The target is the ribonuclease P protein component from the Terrabacteria group.

Target sequence: MNRKYSLKKNRDIEKLIQAKHSVGNKYYAIYYQSGDLKIAVSPSRKIKSAVARNYEKRVAKEILRPLLPNLSGITMLLIIKNTVQELSFIEKKDQIEFLIKKIIKEKK

Starting nanobody (VHH), numbered sequentially along the chain: EVKLVESGGGLVQPGGSLRLSCAASGSTGIFSAMGWYRQTPGKQRDLVADIISDGSAKYGDSVKGRFTISRDNTKNTVYLQMNSLKPEDTAVYYCYGVDGSGSTYWGQGTQVTVSS

Predicted structure:
């Protein structure tokens, strides 16, 4: 995913969580608001291995990359829960796309 | 038209090895993920392994330490090296791929049989 879309500042991430717009399921949570297209991906600390956390972060970014054209005007934080470790790539893709569809439906 | 073509299946004795290959034809660009599922009669498909474009891989618990997944991005080809094969590994192995647009493709499957 292109670095120009990365949400980097802790203050902006904290504001996003406080804005109370969220969707989620057993595996992921997304906090979002209107704004420039910026995305942060944060794996849960319950995923104990740094290798595993980096893997899940890379997978989520690969899944989000083709969806970016549909996310214009949205700033978001995607939280990766430790339950994702039971899922394949395709299953993770399905779970993330489901949540993204809900966000896009709300904007309409 | 994108097609996934599997090869390398067959009959092997317990303790033996096989190498599966799956090549994508008709595609442009690097696949976001490629991998393998397997299915025995009467059961759901199980993840064997998948690998994303940077080479990072995930394995099913029953194959960790025995199977190795790898990929060649220039050929959009995924490989599965299967070592220390057991009768429980007997299944039809299905290749899959997810391209850069998020579209998912499946191969037709290749039979692997582990028997004395």
């Amino acid at each position: 995913m292109n670095r120009k879309y990365s949400l980097k500042k802790n203050r902006d991430i904290e504001k996003l969580i406080q804005a109370k717009h969220s969707v989620g399921n057993k595996y992921y949570a997304i906090y979002y608001q209107s704004g420039d297209l910026k995305i942060a991906v944060s794996p849960s600390r319950k995923i104990k291995s740094a290798v595993a956390r980096n893997y899940e972060k890379r997978v989520a970014k690969e899944i989000l990359r083709p969806l970016l054209p549909n996310l214009s005007g949205i700033t978001m934080l995607l939280i990766i829960k430790n339950t994702v470790q039971e899922l394949s790539f395709i299953e993770k893709k399905d779970q993330i796309e489901f949540l993204i569809k809900k966000i896009i439906k709300e904007k309409k | 038209e994108v097609k996934l073509v599997e090869s390398g299946g067959g009959l092997v004795q317990p303790g033996g090895s096989l190498r599966l290959s799956c090549a994508a034809s008709g595609s442009t660009g690097i696949f976001s993920a490629m991998g393998w599922y397997r299915q025995t009669p009467g059961k759901q498909r199980d993840l064997v392994a998948d690998i994303i474009s940077d080479g990072s891989a995930k394995y099913g618990d029953s194959v960790k330490g025995r199977f190795t997944i790898s990929r060649d991005n220039t050929k959009n080809t995924v490989y599965l090296q299967m070592n220390s094969l057991k009768p429980e590994d007997t299944a039809v192995y299905y290749c899959y791929g997810v391209d850069g647009s998020g579209s998912t493709y499946w191969g037709q499957g290749t039979q692997v049989t582990v028997s004395s």

All structures and binding outcomes here are computed predictions, not assay results.

## Variant 1: A33→V/S101→D

Under A33→V/S101→D, interaction with the target is predicted to be disfavoured. In CDR1, valine rests against target F89 just as alanine does, while in CDR3 the aspartate gives up serine's faint contact with target P66. Elsewhere, binder Y37 and L47 lose their hold on target S88, and binder D50 loses its hydrogen bond to the target's F89 backbone. The bulkier valine may be nudging this patch apart, but the two edits can't be separated. The starting sequence remains the working design.

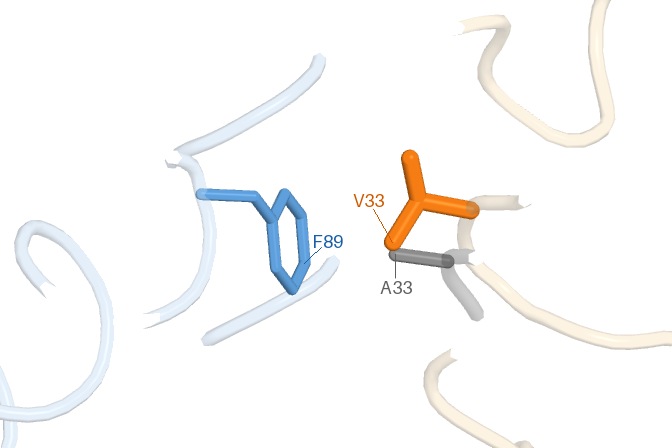
A33→V beside target F89, with the old side chain gray, the new one orange and the target blue. In every panel, a dashed line is a polar contact in that particular model; the text counts only contacts that most of the models share.

## Variant 2: I52→A/S56→T

With I52→A/S56→T, the binder is expected to bind less tightly. The CDR2 isoleucine lies across target R58, V59 and F89, whereas alanine meets only target Y55. Threonine keeps serine's contact with that tyrosine but drops the hydrogen bond to target R58. Hydrogen bonds from binder D50 to target Y55 and binder S53 to target E62 also go. Lost nonpolar packing is a plausible cause, though either edit could contribute, and neither is kept.

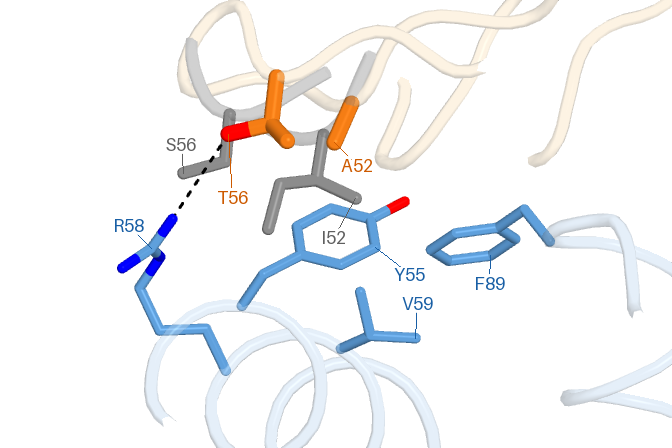
I52→A/S56→T with target Y55, R58, V59 and F89.

## Variant 3: Y96→D/G102→S

After Y96→D/G102→S, the binder shows a predicted loss in affinity relative to the working design. Both CDR3 positions keep their partners: residue 96 touches target I90, and the backbone of residue 102 hydrogen-bonds to target K93. Binder S56, however, loses its bond to target R58. A carboxylate is probably a poorer neighbour for isoleucine than an aromatic ring is, although this pair doesn't isolate that effect. Both edits are dropped.

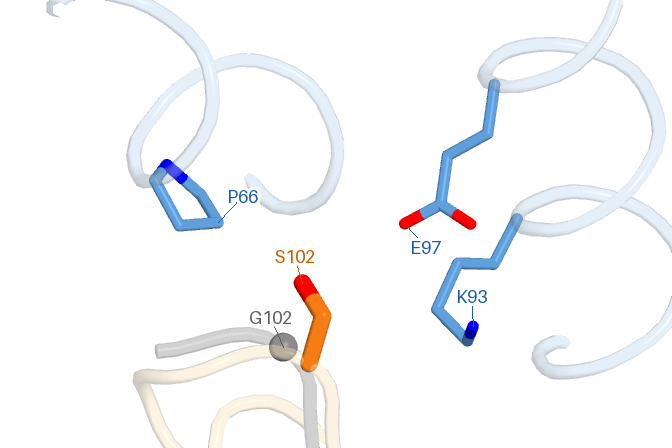
G102→S with target P66, K93 and E97.

## Variant 4: V98→K

Under V98→K, the modelled interaction is strongly disfavoured. This CDR3 valine sits against target F89 and K93. The lysine variant can't be placed reliably on the target, so there are no new contacts to read. A long, positive side chain likely fits badly between a phenyl ring and another lysine. Valine stays.

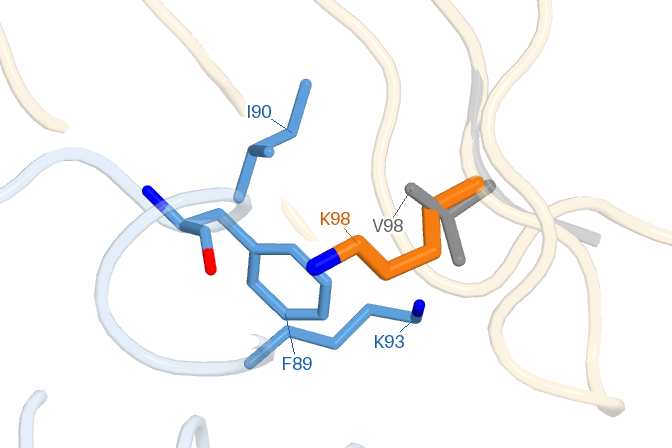
V98→K laid onto the working design's pose, with target F89, I90 and K93.

## Variant 5: G100→N

With G100→N, the binder is expected to bind about as tightly as before. The CDR3 glycine only grazes target P66, and asparagine does little more, brushing target R65 and P66. The position seems too peripheral for a neutral amide to matter, and the edit isn't carried forward.

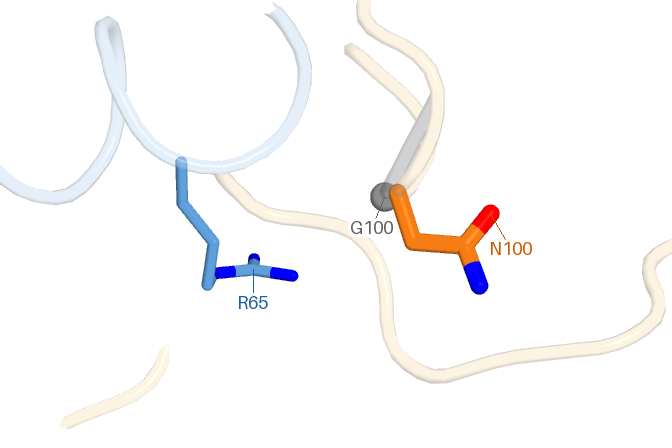
G100→N near target R65.

## Variant 6: D50→E

After D50→E, the binder shows a computed gain in affinity over the working design. The CDR2 aspartate hydrogen-bonds to target Y55 and the backbone of target F89. Glutamate keeps both bonds and adds packing against target S88 and F89, while binder K58 picks up a hydrogen bond to the target's L87 backbone. The extra methylene probably lets the same acidic group reach its partners while filling more space. E50 joins the working design.

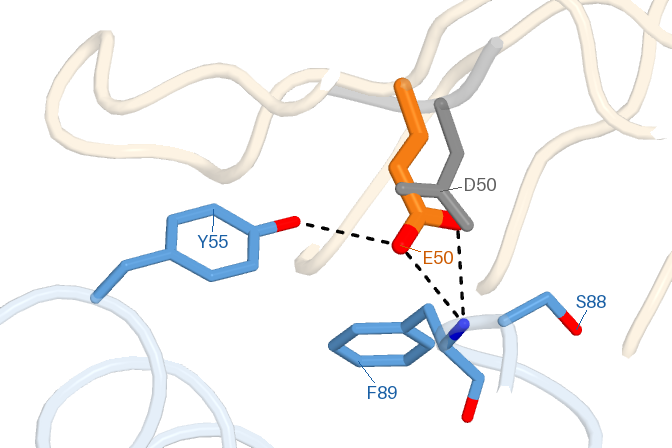
D50→E with target Y55, S88 and F89.

## Variant 7: K58→Y

Under K58→Y, the predicted interaction is essentially unaffected. The binder's CDR2 lysine leans on target Y55 and hydrogen-bonds to the backbones of target Q85 and L87, but it also sits near the positive target K92. Tyrosine retains only the Y55 contact. Losing the bonds may be offset by removing the repulsion. The working design is unchanged.

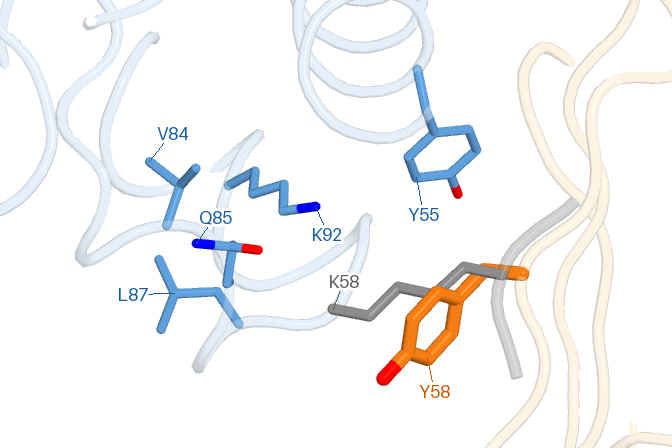
K58→Y with target Y55, Q85, L87 and K92.

## Variant 8: S56→K/G102→D

With S56→K/G102→D, the binder is expected to bind much less tightly. Lysine still touches target Y55 but lacks serine's hydrogen bond to target R58, and binder I52 loses contact with that arginine too. Aspartate keeps the backbone bond to target K93 and adds packing against it and target P66, yet lands near the negative target E97. Each edit could be bringing charge to a region that repels it, so the blame can't be assigned to one. Neither is kept.

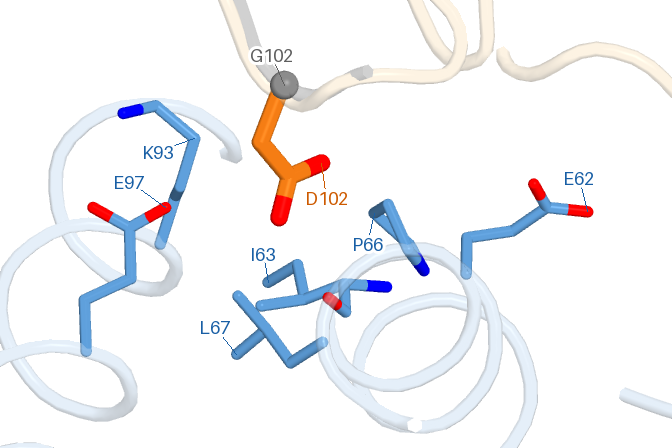
G102→D among target residues including P66, K93 and E97.

## Variant 9: I52→T/S53→R

After I52→T/S53→R, predicted affinity falls below that of the working design. Threonine contacts target Y55 and F89, giving up isoleucine's reach to target R58 and V59. Next door in CDR2, arginine turns serine's hydrogen bond with target E62 into a salt bridge, though it comes close to target R65. Binder K58 also loses contact with target Y55. The lost packing may outweigh whatever the salt bridge offers, and the pair is set aside.

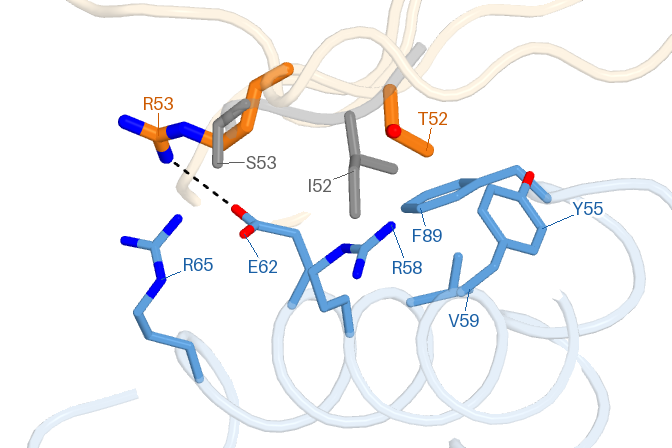
I52→T/S53→R with target Y55, R58, V59, E62, R65 and F89.

## Variant 10: A33→K

Under A33→K, interaction with the target is predicted to be heavily disfavoured. Alanine's methyl group sits against target F89, and with lysine there no dependable binding arrangement emerges. Together with the earlier valine-containing variant, this suggests a tight spot with little room for bulk or charge. Alanine stays.

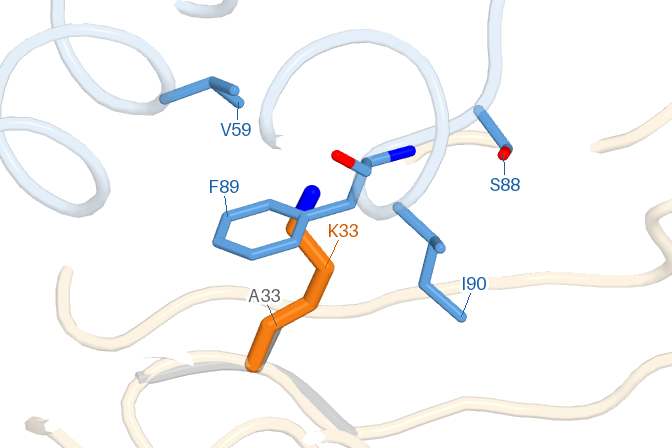
A33→K laid onto the working design's pose, with target V59, S88, F89 and I90.

## Variant 11: K58→L

With K58→L, binding is expected to be about as tight as in the working design. Like tyrosine, leucine keeps the contact with target Y55 while shedding both the backbone hydrogen bonds and the charge near target K92. Two quite different replacements now suggest that lysine's polar contacts bring little net benefit. The edit isn't adopted.

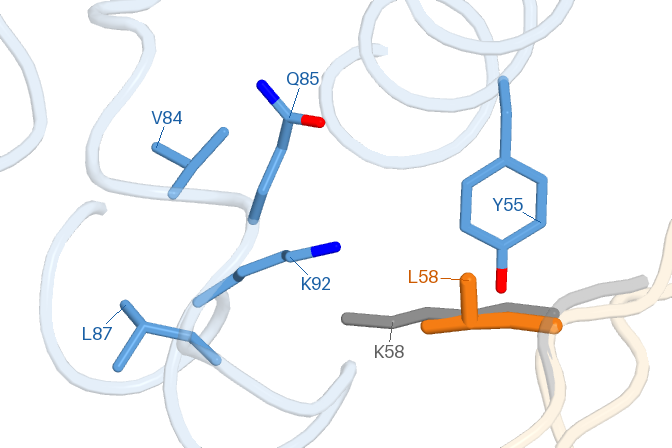
K58→L with target Y55, Q85, L87 and K92.

## Variant 12: I52→R

After I52→R, the binder shows a large loss in computed affinity. The new contacts look attractive: arginine hydrogen-bonds to target Y55, forms a salt bridge with target E62 and still touches target F89. But the packing against target R58 and V59 is gone, and the interface rearranges. Despite a few gains elsewhere, binder Y37, S53 and S56 lose contacts with target S88, E62 and Y55, respectively. New polar bonds apparently can't replace a snug hydrophobic fit here, so isoleucine stays.

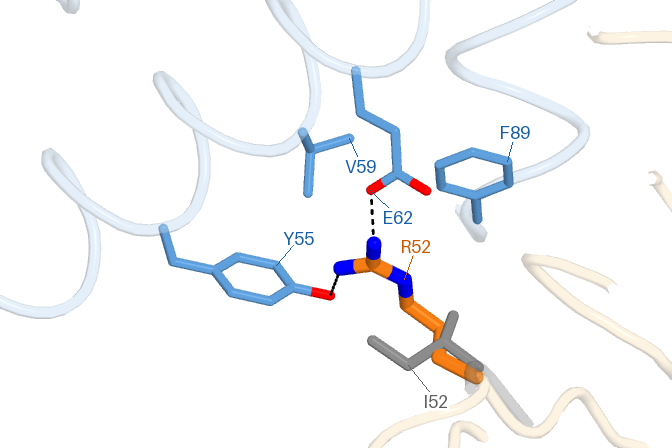
I52→R with target Y55, V59, E62 and F89, the old binder laid onto the new pose.

## Variant 13: S53→R

Under S53→R alone, the modelled interaction is favoured. Where serine offers a hydrogen bond to target E62, arginine both lies against that glutamate and forms a salt bridge with it. This seems to outweigh the nearby positive charge of target R65. It also points to I52→T as the harmful edit in variant 9, and shows how a useful change can hide in a losing pair. R53 joins E50 in the working design.

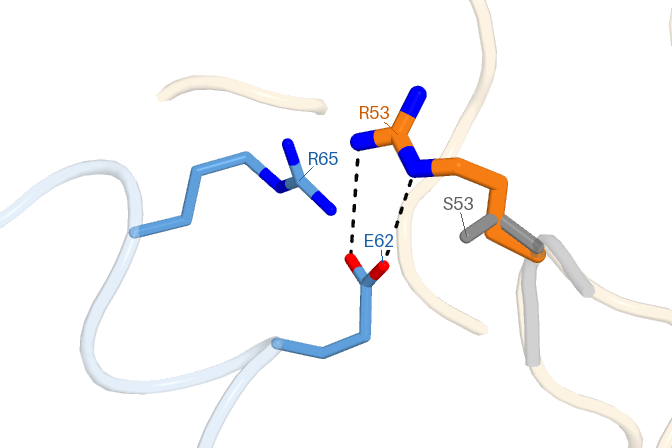
S53→R with target E62 and R65.

## Variant 14: G100→R

With G100→R, the binder is expected to bind less tightly. Glycine's glancing contact with target P66 gives way to a positive charge near target R65. Unlike binder R53, this arginine gains no salt bridge in return, so repulsion is the likely explanation. That also fits the tolerance of neutral asparagine here. Glycine is retained.

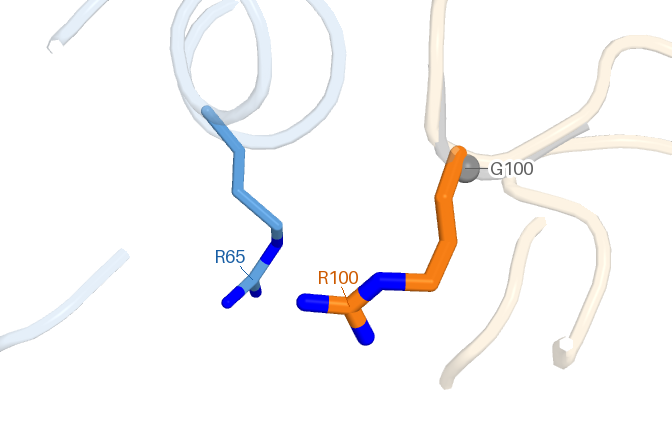
G100→R near target R65.

## Variant 15: I52→W

After I52→W, predicted affinity drops far below that of the working design. Isoleucine fits against target R58, V59 and F89, while the tryptophan variant yields no trustworthy model of the complex. Being hydrophobic is apparently not enough, and the rigid indole may simply be too large. The edit is discarded.

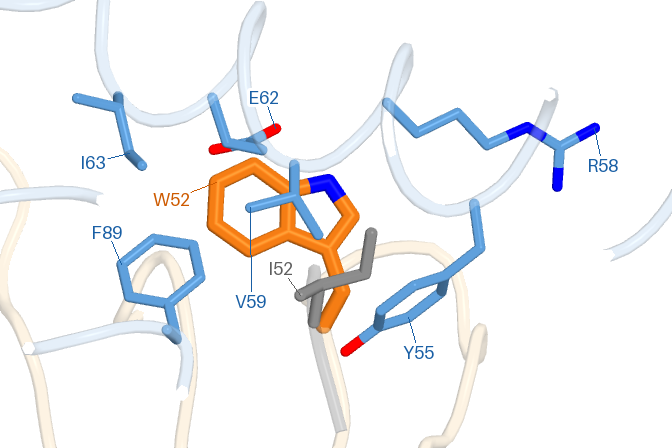
I52→W laid onto the working design's pose, with target residues including R58, V59 and F89.

## Variant 16: I52→Y/R53→P

Under I52→Y/R53→P, the computed interaction is strongly disfavoured. The edits remove both the isoleucine that covers target R58, V59 and F89 and the arginine that pairs with target E62. The variant's placement is too uncertain to show what replaces them. Tyrosine may crowd the site and proline may distort CDR2, but their effects can't be told apart. Neither is kept.

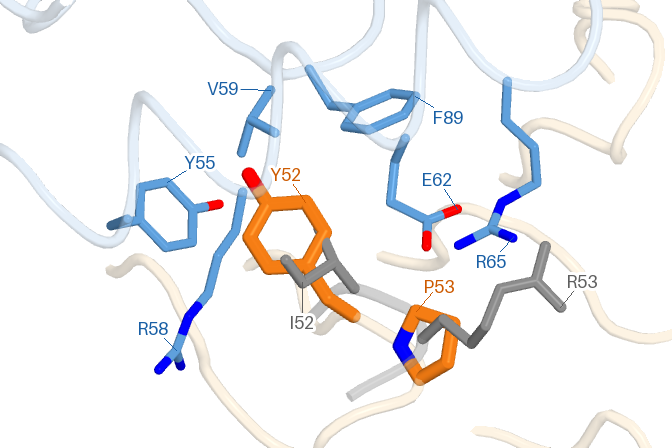
I52→Y/R53→P laid onto the working design's pose, with target residues including R58, V59, E62 and F89.

## Variant 17: S32→G/K58→G

With S32→G/K58→G, the binder is expected to bind more tightly. In CDR1, glycine gives up serine's hydrogen bond to target E62 and only skims it. Glycine at binder position 58 hardly reaches target Y55, and loses both the bonds to the target's Q85 and L87 backbones and the charge near target K92. Meanwhile, binder I52 gains packing against target E62 and binder R53 against target R65, while binder T104 leaves target I90.

The contacts don't fully explain this result. Trimming the side chains may let CDR2 settle more closely, but charge relief alone seems insufficient, since tyrosine and leucine also removed that lysine without a gain. Both edits are carried forward, with the credit going to the pair.

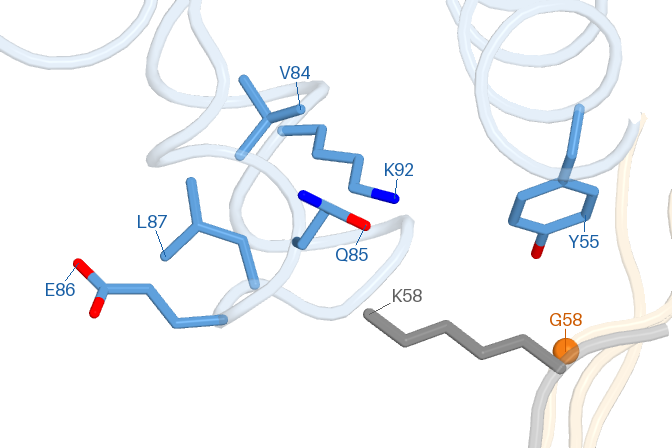
K58→G with target Y55, Q85, L87 and K92.

## The final design and what the target wants

The best design overall carries S32→G/D50→E/S53→R/K58→G and is predicted to bind far better than the starting nanobody.

Final sequence: EVKLVESGGGLVQPGGSLRLSCAASGSTGIFGAMGWYRQTPGKQRDLVAEIIRDGSAGYGDSVKGRFTISRDNTKNTVYLQMNSLKPEDTAVYYCYGVDGSGSTYWGQGTQVTVSS

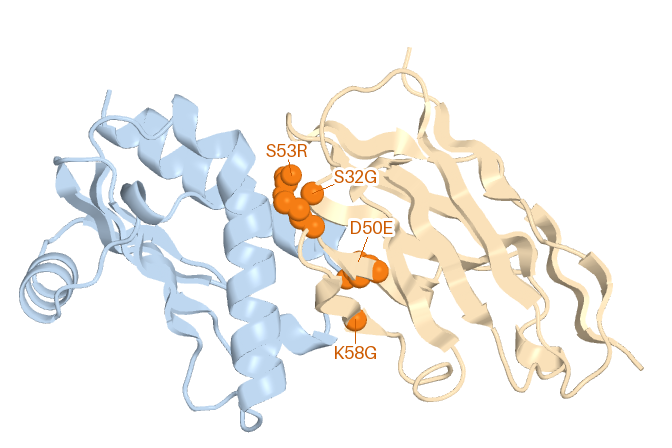
The whole final complex, with the target pale blue, the binder pale orange and the side chains that differ from the start as orange spheres.

The predictions favour a binder that covers the nonpolar part of this mostly helical site with closely fitting side chains. Target F89 is central, contacted by binder A33, E50, I52 and V98. Keep position 33 small and position 98 compact and nonpolar. Above all, keep isoleucine at 52, where every variant with a smaller, polar, charged or aromatic replacement fares worse. Binder Y96 and W106 supply aromatic cover for target I90, and framework Y37 and L47 hold the target's loop residue S88, though none of these four is tested alone.

Around that core, the predictions favour polar groups matched in reach and charge: glutamate at binder position 50 for the target's F89 backbone, and arginine at 53 for target E62. Binder D54 and S56 engage target R58, and the backbone of binder G102 bonds to target K93. Binder position 58 is permissive, and glycine there does well when paired with glycine at 32.

The changes to avoid are lysine at binder positions 33 and 98, extra bulk at 52, and uncompensated like charges near target R65 or, less certainly, target R58 and E97.